Engineer: The target is a Bacillaceae superoxide dismutase copper/zinc binding protein.

Target sequence: MKKMNMALLCASVSVALAGCGSQEDHKSKDATSMKDIKPMTVDIVDAKGKKAGSAHLKQVAEGVQVKLHAKGLIPGQHGVHFHEMGVCEAPKFESAGKHFNTTHKQHGFDNPKGPHVGDLQNISANENGDAKGDFIATMVTLAPGKSNSLVKKGGTSLVIHANADDYKTDPSGNSGDRMMCGVIKEK

Starting minibinder: LRMTVREEDGRPVIRVARTARHALTIFQREGHFFIDQQRGDDLRIYVFADPDLFARTFARLLRELAAE

Structure prediction before any mutation:
């Protein structure tokens, strides 16, 4: 008698193992939830409405990664924040509203009553006026339908200020005028 | 990994380094936790209000630093 029965037994075992598709559902669910959130590029404009930089926003496990590049800043430290309105009307950007603050806290990482969910670290502009930032904003998300979502109805904005954020003083860390703004919206 | 502690404004600042340019720096201000992740010329800044998220993130970053 030929050894064909062993080949059929191996094939039957392989089919039974293929029936463990629940592990693939688990991996797909865990792995794809952040993959379903597309990264965003935010165009940043200055007070003349001209492009002055960009920010790349990516959902990560801890929140939102923000990779920011800006040009044409006065050398030194500049406050950076998410604002509550997805509107960047030059030259003053008052249309951006207040700092994004869904938890009803005060401004600042050095304030025991803070921070705003939209608070970020300062960026530093070099002698050429070029600045970079790489932040993990842990209190916000790009996931739609969350109270702390940057892509909520009406969107949000990213604002670069004239002065350093002191991380203490409500409502804006004495960061001064809004020099640059970028709209964060789903398209 | 080399761990060092320094003081800034009366508060401990802890650095865990694999090299001079690959390190995690952690500190606390007003109940908020900070991680500065250095990878060569790249600096990534984490700020946490939630101590549990800080602890999980630091543990992950520390494992990554040790494996590099």
């Amino acid at each position: 008698m030929k050894k064909m029965n062993m080949a059929l037994l191996c094939a039957s075992v392989s089919v039974a193992l293929a029936g463990c598709g629940s592990q693939e559902d688990h991996k797909s669910k865990d792995a794809t939830s952040m993959k379903d959130i597309k990264p965003m590029t935010v165009d940043i404009v200055d007070a003349k409405g001209k492009k002055a930089g960009s920010a790349h926003l990516k959902q990560v496990a801890e929140g939102v990664q923000v990779k920011l590049h800006a040009k044409g800043l006065i050398p030194g430290q500049h406050g950076v924040h998410f604002h509550e309105m997805g509107v960047c009307e030059a030259p003053k950007f008052e249309s951006a509203g207040k700092h994004f603050n869904t938890t009803h806290k005060q401004h600042g990482f050095d304030n025991p009553k803070g921070p705003h969910v939209g608070d970020l670290q300062n960026i530093s502009a070099n002698e050429n006026g070029d600045a970079k930032g790489d932040f993990i904003a842990t209190m916000v998300t790009l996931a739609p339908g969350k109270s702390n979502s940057l892509v909520k109805k009406g969107g949000t904005s990213l604002v670069i200020h004239a002065n350093a954020d002191d991380y203490k003083t409500d409502p804006s860390g004495n960061s001064g005028d809004r020099m640059m703004c970028g709209v964060i919206k789903e398209k | 990994l080399r761990m060092t502690v320094r003081e800034e404004d009366g508060r401990p600042v802890i650095r865990v380094a694999r090299t001079a340019r690959h390190a995690l720096t952690i500190f606390q201000r007003e109940g908020h936790f900070f991680i500065d992740q250095q990878r060569g010329d790249d600096l990534r800044i984490y700020v946490f209000a939630d101590p549990d998220l800080f602890a999980r993130t630091f543990a992950r970053l520390l494992r990554e630093l040790a494996a590099e």

All structures here are modeled, so every effect on binding is a prediction rather than a measurement.

What do p.Gly31Gln and p.Val47Ile do? The binder's loop residue Gly31 has no stable contact, while Val47, in strand 5, meets target Phe109, Gln121 and Thr138.

Analyst: Predicted affinity increases greatly, making this variant the incumbent. The pose shifts, and Gln31 grazes target Met1. Ile47 packs against target Phe109 and Leu120 and pairs backbones with Ile136 and Thr138. Better strand pairing may explain the gain, though neither replacement is isolated.

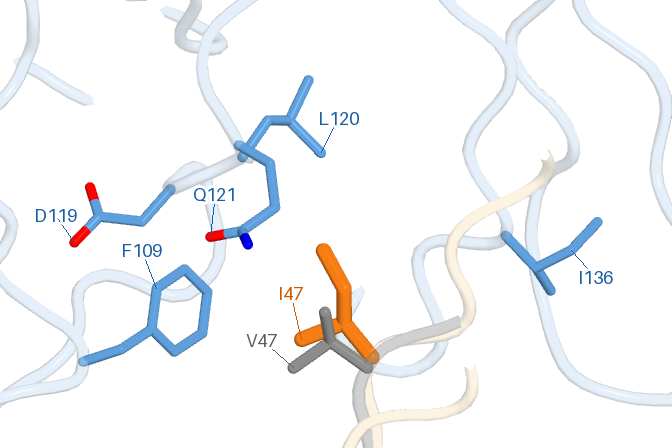
Binder p.Val47Ile (old side chain gray, overlaid on the new pose; new orange) beside target Phe109, Leu120 and Ile136 (blue). In every panel, a dashed line is a polar contact in that particular model; only those that persist from model to model count as bonds in the text.

Engineer: What about p.Gln31Met and p.Ala49Thr? These loop residues graze target Met1 and contact Met139, respectively.

Analyst: The variant ranks worse. Met31 rests against target Met1 and Thr49 adds Pro115, so the contacts don't explain the decline.

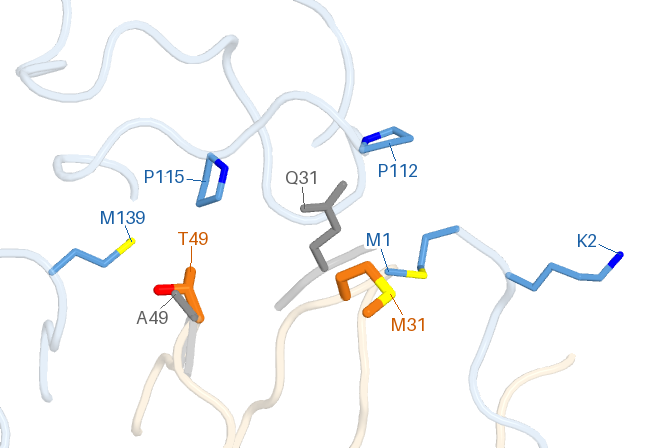
Binder p.Ala49Thr and p.Gln31Met near target Met1, Pro115 and Met139.

Engineer: And p.Glu30Ala, where the loop glutamate lies against target Asp110 and Pro112?

Analyst: Predicted affinity is lower. Alanine keeps target Asp110 but loses Pro112, probably for lack of reach.

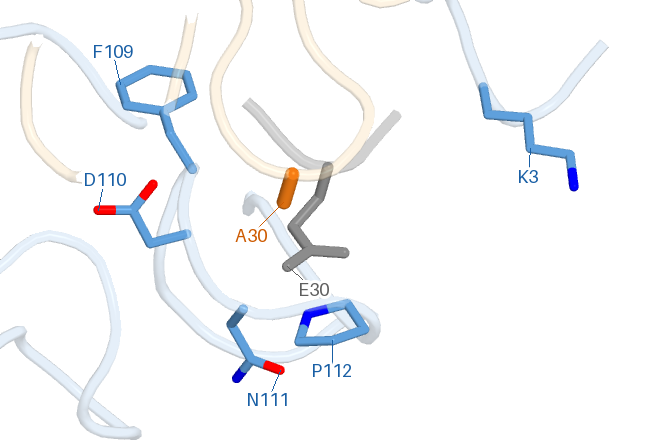
Binder p.Glu30Ala near target Asp110 and Pro112.

Engineer: In strand 5, Leu43 only brushes target Asp134. How does p.Leu43Ile fare?

Analyst: It scores far below the incumbent. That light contact remains, but binder Ile47 loses its backbone pairing with target Thr138. Branching nearer the backbone may disturb the strand's alignment.

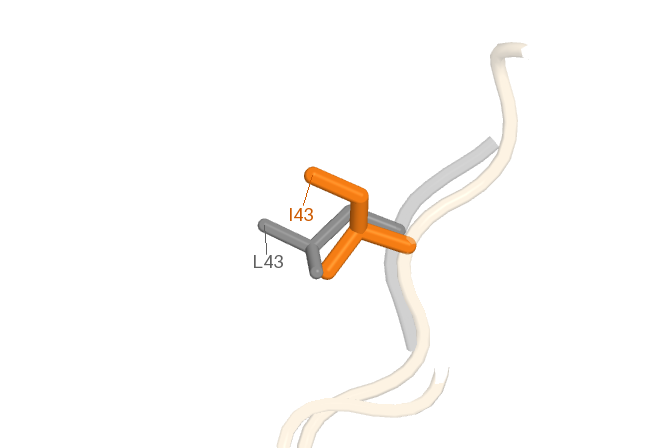
Binder p.Leu43Ile, with no target residue close enough to draw.

Engineer: Suppose p.Glu30Ala joins p.Gln31Asp and p.Leu53Gln? The loop pair touches target Asp110, Pro112 and, faintly, Met1; helix residue Leu53 meets target Glu62 and Thr138.

Analyst: Predicted affinity decreases sharply. The loop's contacts fade, and Gln53 hydrogen-bonds to the backbone of target Glu62. Binder Ile47 loses target Leu120 and its Thr138 pairing, which plausibly outweighs packing gained elsewhere.

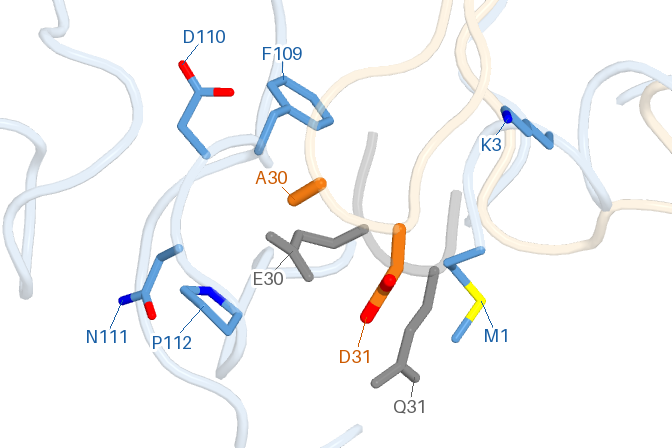
Binder p.Glu30Ala and p.Gln31Asp near target Met1, Asp110 and Pro112.

Engineer: What of p.Glu30Ile with p.Phe58Arg? Glu30 contacts target Asp110 and Pro112, and helix residue Phe58 contacts target Val13.

Analyst: This ranks far worse, with no reliable placement on the target. A charge replacing a hydrophobic helix residue might upset packing, but the effects can't be separated.

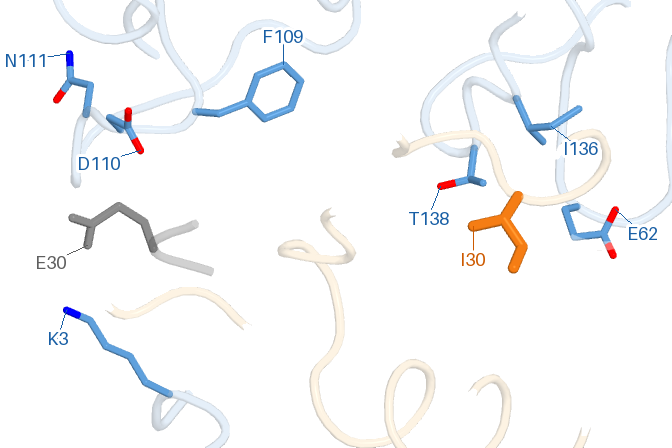
Binder p.Glu30Ile, overlaid on the earlier pose, with target Glu62, Phe109 and Asp110.

Engineer: And p.Glu30Met at that loop site, plus p.Leu62Ile, where the helix touches target Ala16?

Analyst: Predicted affinity is much lower. The docking is too uncertain for contacts to supply a reason.

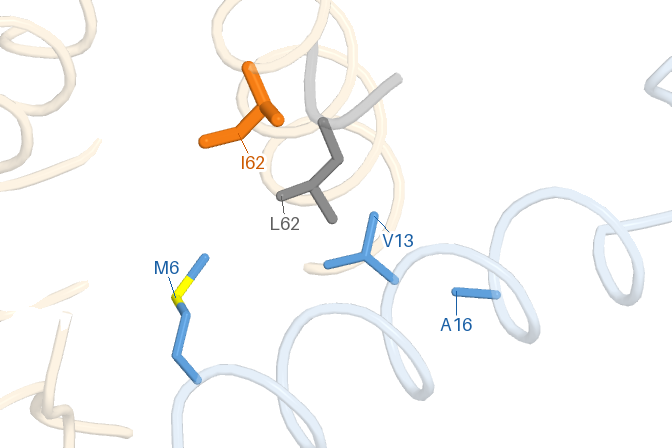
Binder p.Leu62Ile near target Met6, Val13 and Ala16.

Engineer: How about p.Ile26Thr and p.His32Thr? Ile26, in strand 3, has no regular target partner; His32, in strand 4, touches target Phe109, Pro115 and Met139.

Analyst: The pair scores far below the incumbent and yields no trustworthy complex. A more polar residue 26 could weaken the binder's fold, though that is conjecture.

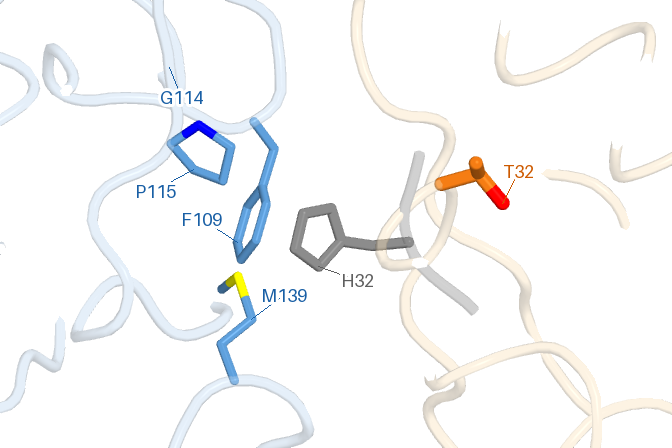
Binder p.His32Thr near target Phe109, Pro115 and Met139.

Engineer: Take p.Arg29His, p.Glu30Met and p.Thr57Arg. Arg29, in strand 3, meets target Phe109 and salt-bridges Asp110; Glu30 touches target Asp110 and Pro112, and helix residue Thr57 touches target Glu62.

Analyst: Predicted affinity decreases greatly, and no dependable pose emerges. Giving up arginine's charge pairing may contribute.

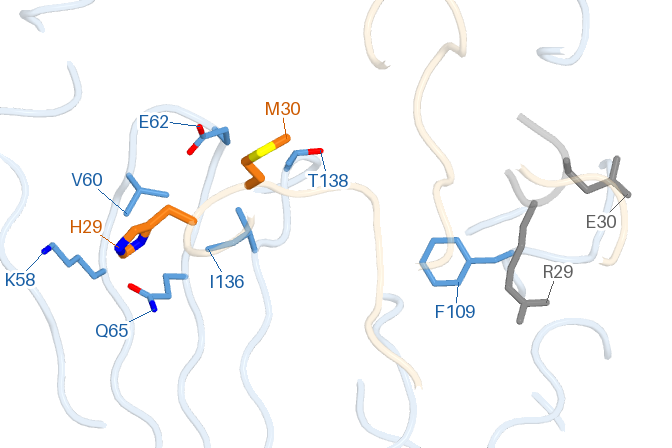
Binder p.Glu30Met and p.Arg29His, overlaid on the earlier pose, with target Glu62, Phe109 and Ile136.

Engineer: What happens with p.Gln31Arg and p.Ile47Val? Gln31 grazes target Met1, while Ile47 engages target Phe109, Leu120, Ile136 and Thr138.

Analyst: The variant ranks much worse. Arg31 finds no lasting partner, Val47 loses target Leu120 and the backbone pairing, and binder Ala49 leaves target Met139. Valine may underfill this site, although residue 31 changes too.

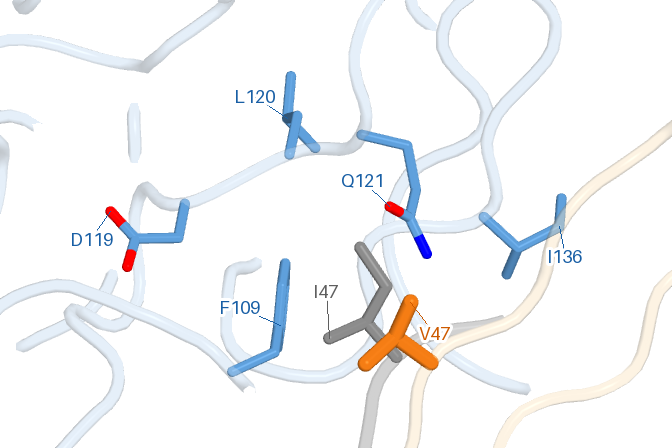
Binder p.Ile47Val near target Phe109, Leu120 and Ile136.

Engineer: And p.Ile26Phe with p.Thr57Arg? Ile26 lacks a stable contact, and Thr57 lies against target Glu62.

Analyst: Predicted affinity is far lower. Phe26 reaches target Leu9 and Val13, and Arg57 salt-bridges target Glu62. However, binder Ile47 loses target Leu120 and its pairing with Ile136 and Thr138, suggesting that peripheral gains cannot offset a loosened central strand.

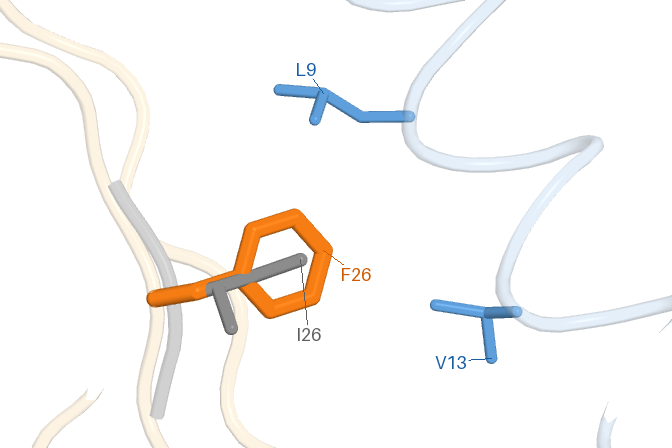
Binder p.Ile26Phe near target Leu9 and Val13.

Engineer: Consider p.Ile26Lys, p.Phe34Ile and p.Ala66Met. Ile26 has no consistent target partner, Phe34 in strand 4 meets target Phe109 and Gln121, and helix residue Ala66 brushes target Cys20.

Analyst: Together they score far below the incumbent, with no convincing pose. Lost aromatic packing or a new charge in the sheet could be responsible.

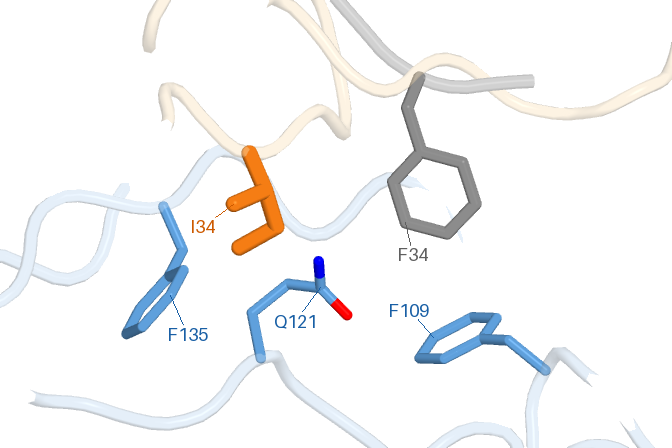
Binder p.Phe34Ile, overlaid on the earlier pose, with target Phe109, Gln121 and Phe135.

Engineer: What about p.Val5Met, p.Ile45Phe and p.Ile47Trp? Val5, in strand 1, makes no lasting contact. In strand 5, Ile45 touches target Gln121 and Phe135 and pairs with Asp134 and Ile136; Ile47 sits against target Phe109 and Leu120.

Analyst: Predicted affinity is about unchanged, so the incumbent stays. In a shifted pose, Met5 reaches target Met6 and Phe45 keeps the old contacts. Trp47 trades target Leu120 and backbone pairing for Pro115, Met139 and a hydrogen bond to Asp119's backbone. Gains and losses seem to cancel.

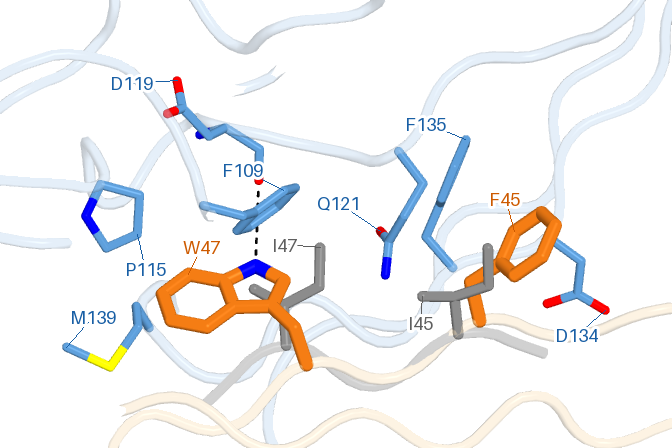
Binder p.Ile47Trp and p.Ile45Phe near target Phe109, Asp119 and Phe135.

Engineer: And p.Asp42Gln, p.Leu43Lys and p.Arg44Tyr along strand 5? Asp42 salt-bridges target Lys132, Leu43 brushes target Asp134, and Arg44 salt-bridges that aspartate while touching target Ile136.

Analyst: The variant ranks far worse and cannot be placed reliably. Removing both salt bridges is a plausible cause.

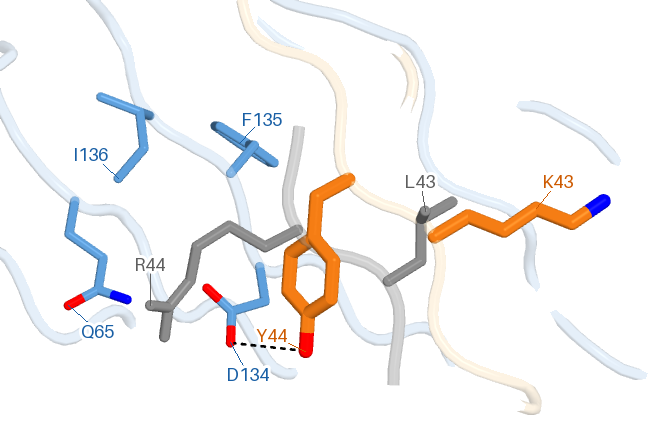
Binder p.Arg44Tyr and p.Leu43Lys near target Asp134 and Ile136.

Engineer: How do p.His22Ser, p.Gln28His and p.Ala49Gly fare? In strand 3, His22 has no stable contact and Gln28 touches target Lys3; loop residue Ala49 touches target Met139.

Analyst: Predicted affinity is higher, and all three enter the incumbent. Neither Ser22 nor His28 steadily engages the target, while Gly49's backbone hydrogen-bonds to target Thr138. Glycine's flexibility may help, but the credit belongs to the set.

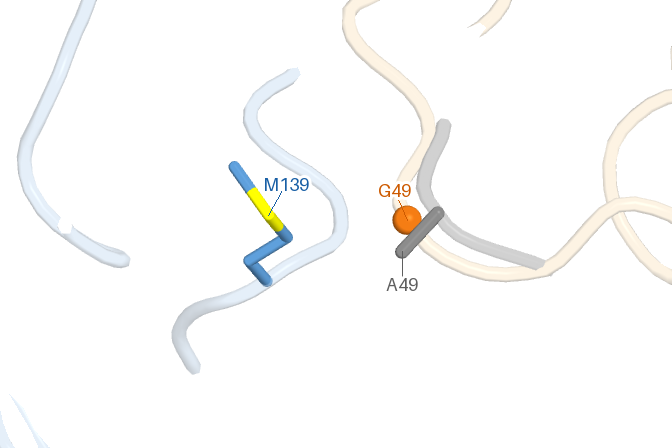
Binder p.Ala49Gly near target Met139.

Engineer: What does p.His32Thr do alone? In this incumbent, His32 rests against target Pro115.

Analyst: It scores above the incumbent and is carried forward. Thr32 meets target Phe109 and binder Glu30 gains target Asn111, though Gly49's hydrogen bond disappears. The smaller side chain may fit this target loop better. Its earlier result with p.Ile26Thr may reflect that partner or the different background.

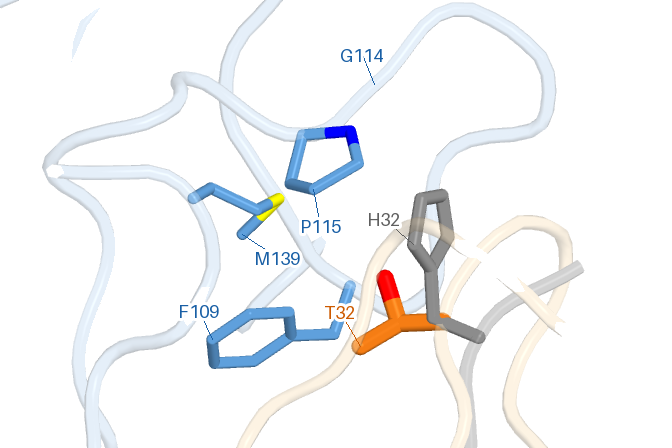
Binder p.His32Thr near target Phe109, Gly114 and Pro115.

Engineer: And p.Phe27Pro with p.Arg44Gln? Phe27, in strand 3, grazes target Gln121; Arg44 salt-bridges target Asp134 but lies near the target's like-charged Lys67.

Analyst: Predicted affinity decreases steeply, leaving no credible pose. Proline may disrupt the strand, and glutamine cannot form the salt bridge.

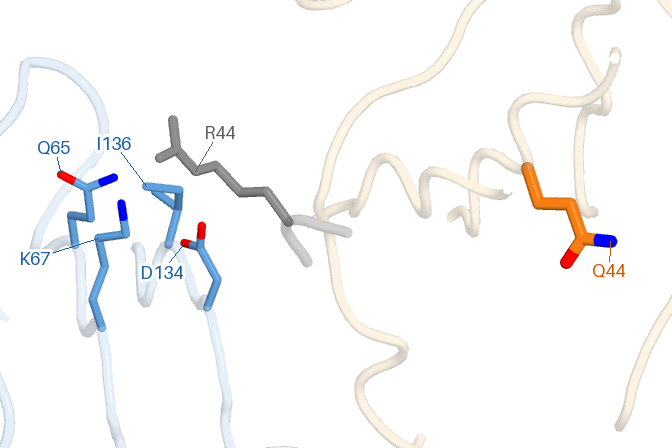
Binder p.Arg44Gln, overlaid on the earlier pose, with target Lys67, Asp134 and Ile136.

Engineer: What about p.Phe34Gln, where the ring meets target Phe109 and Gln121?

Analyst: It ranks worse. The pose shifts, and Gln34 hydrogen-bonds to target Gln121 but leaves Phe109, while binder Ile47 loses target Leu120. The polar bond apparently cannot replace the aromatic packing.

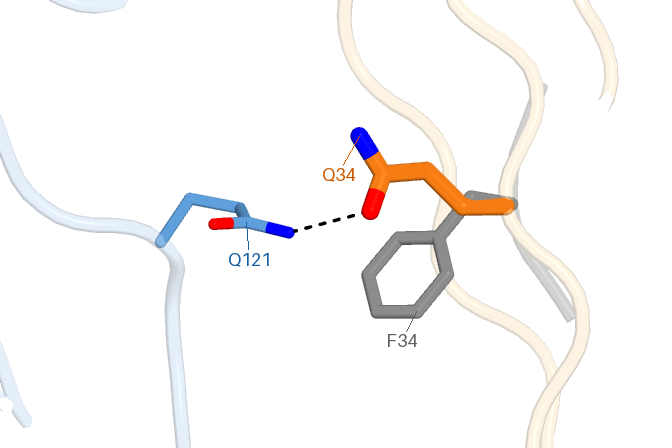
Binder p.Phe34Gln near target Gln121, with the old binder overlaid on the new pose.

Engineer: Which design is best overall?

Analyst: The one carrying p.His22Ser, p.Gln28His, p.Gly31Gln, p.His32Thr, p.Val47Ile and p.Ala49Gly. It ranks far better than the start, with a confidently predicted interface.

Its sequence: LRMTVREEDGRPVIRVARTARSALTIFHREQTFFIDQQRGDDLRIYIFGDPDLFARTFARLLRELAAE

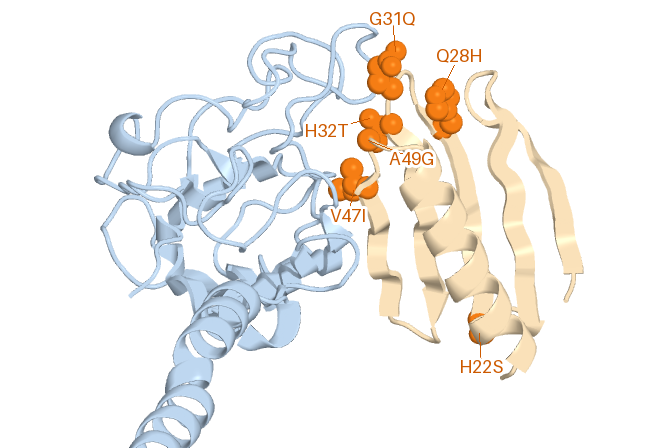
The whole final complex, with the target pale blue, the binder pale orange and side chains differing from the start as orange spheres.

Engineer: What does this target want from a binder?

Analyst: The predictions favor a binder strand whose residues 45 and 47 pair backbones with target Asp134, Ile136 and Thr138. Both suit hydrophobic side chains; isoleucine serves, and the variant with aromatics there brings no net gain. Around target Phe109, they favor binder Ile47, aromatic Phe34 and compact Thr32, with Glu30 reaching target Pro112. Binder Arg29, Arg44 and Arg60 complement target Asp110, Asp134 and Glu62, though no variant isolates these salt bridges.

They disfavor alanine at binder position 30, glutamine at 34 and isoleucine at 43, along with combinations that remove salt bridges or add peripheral contacts while loosening the central strand.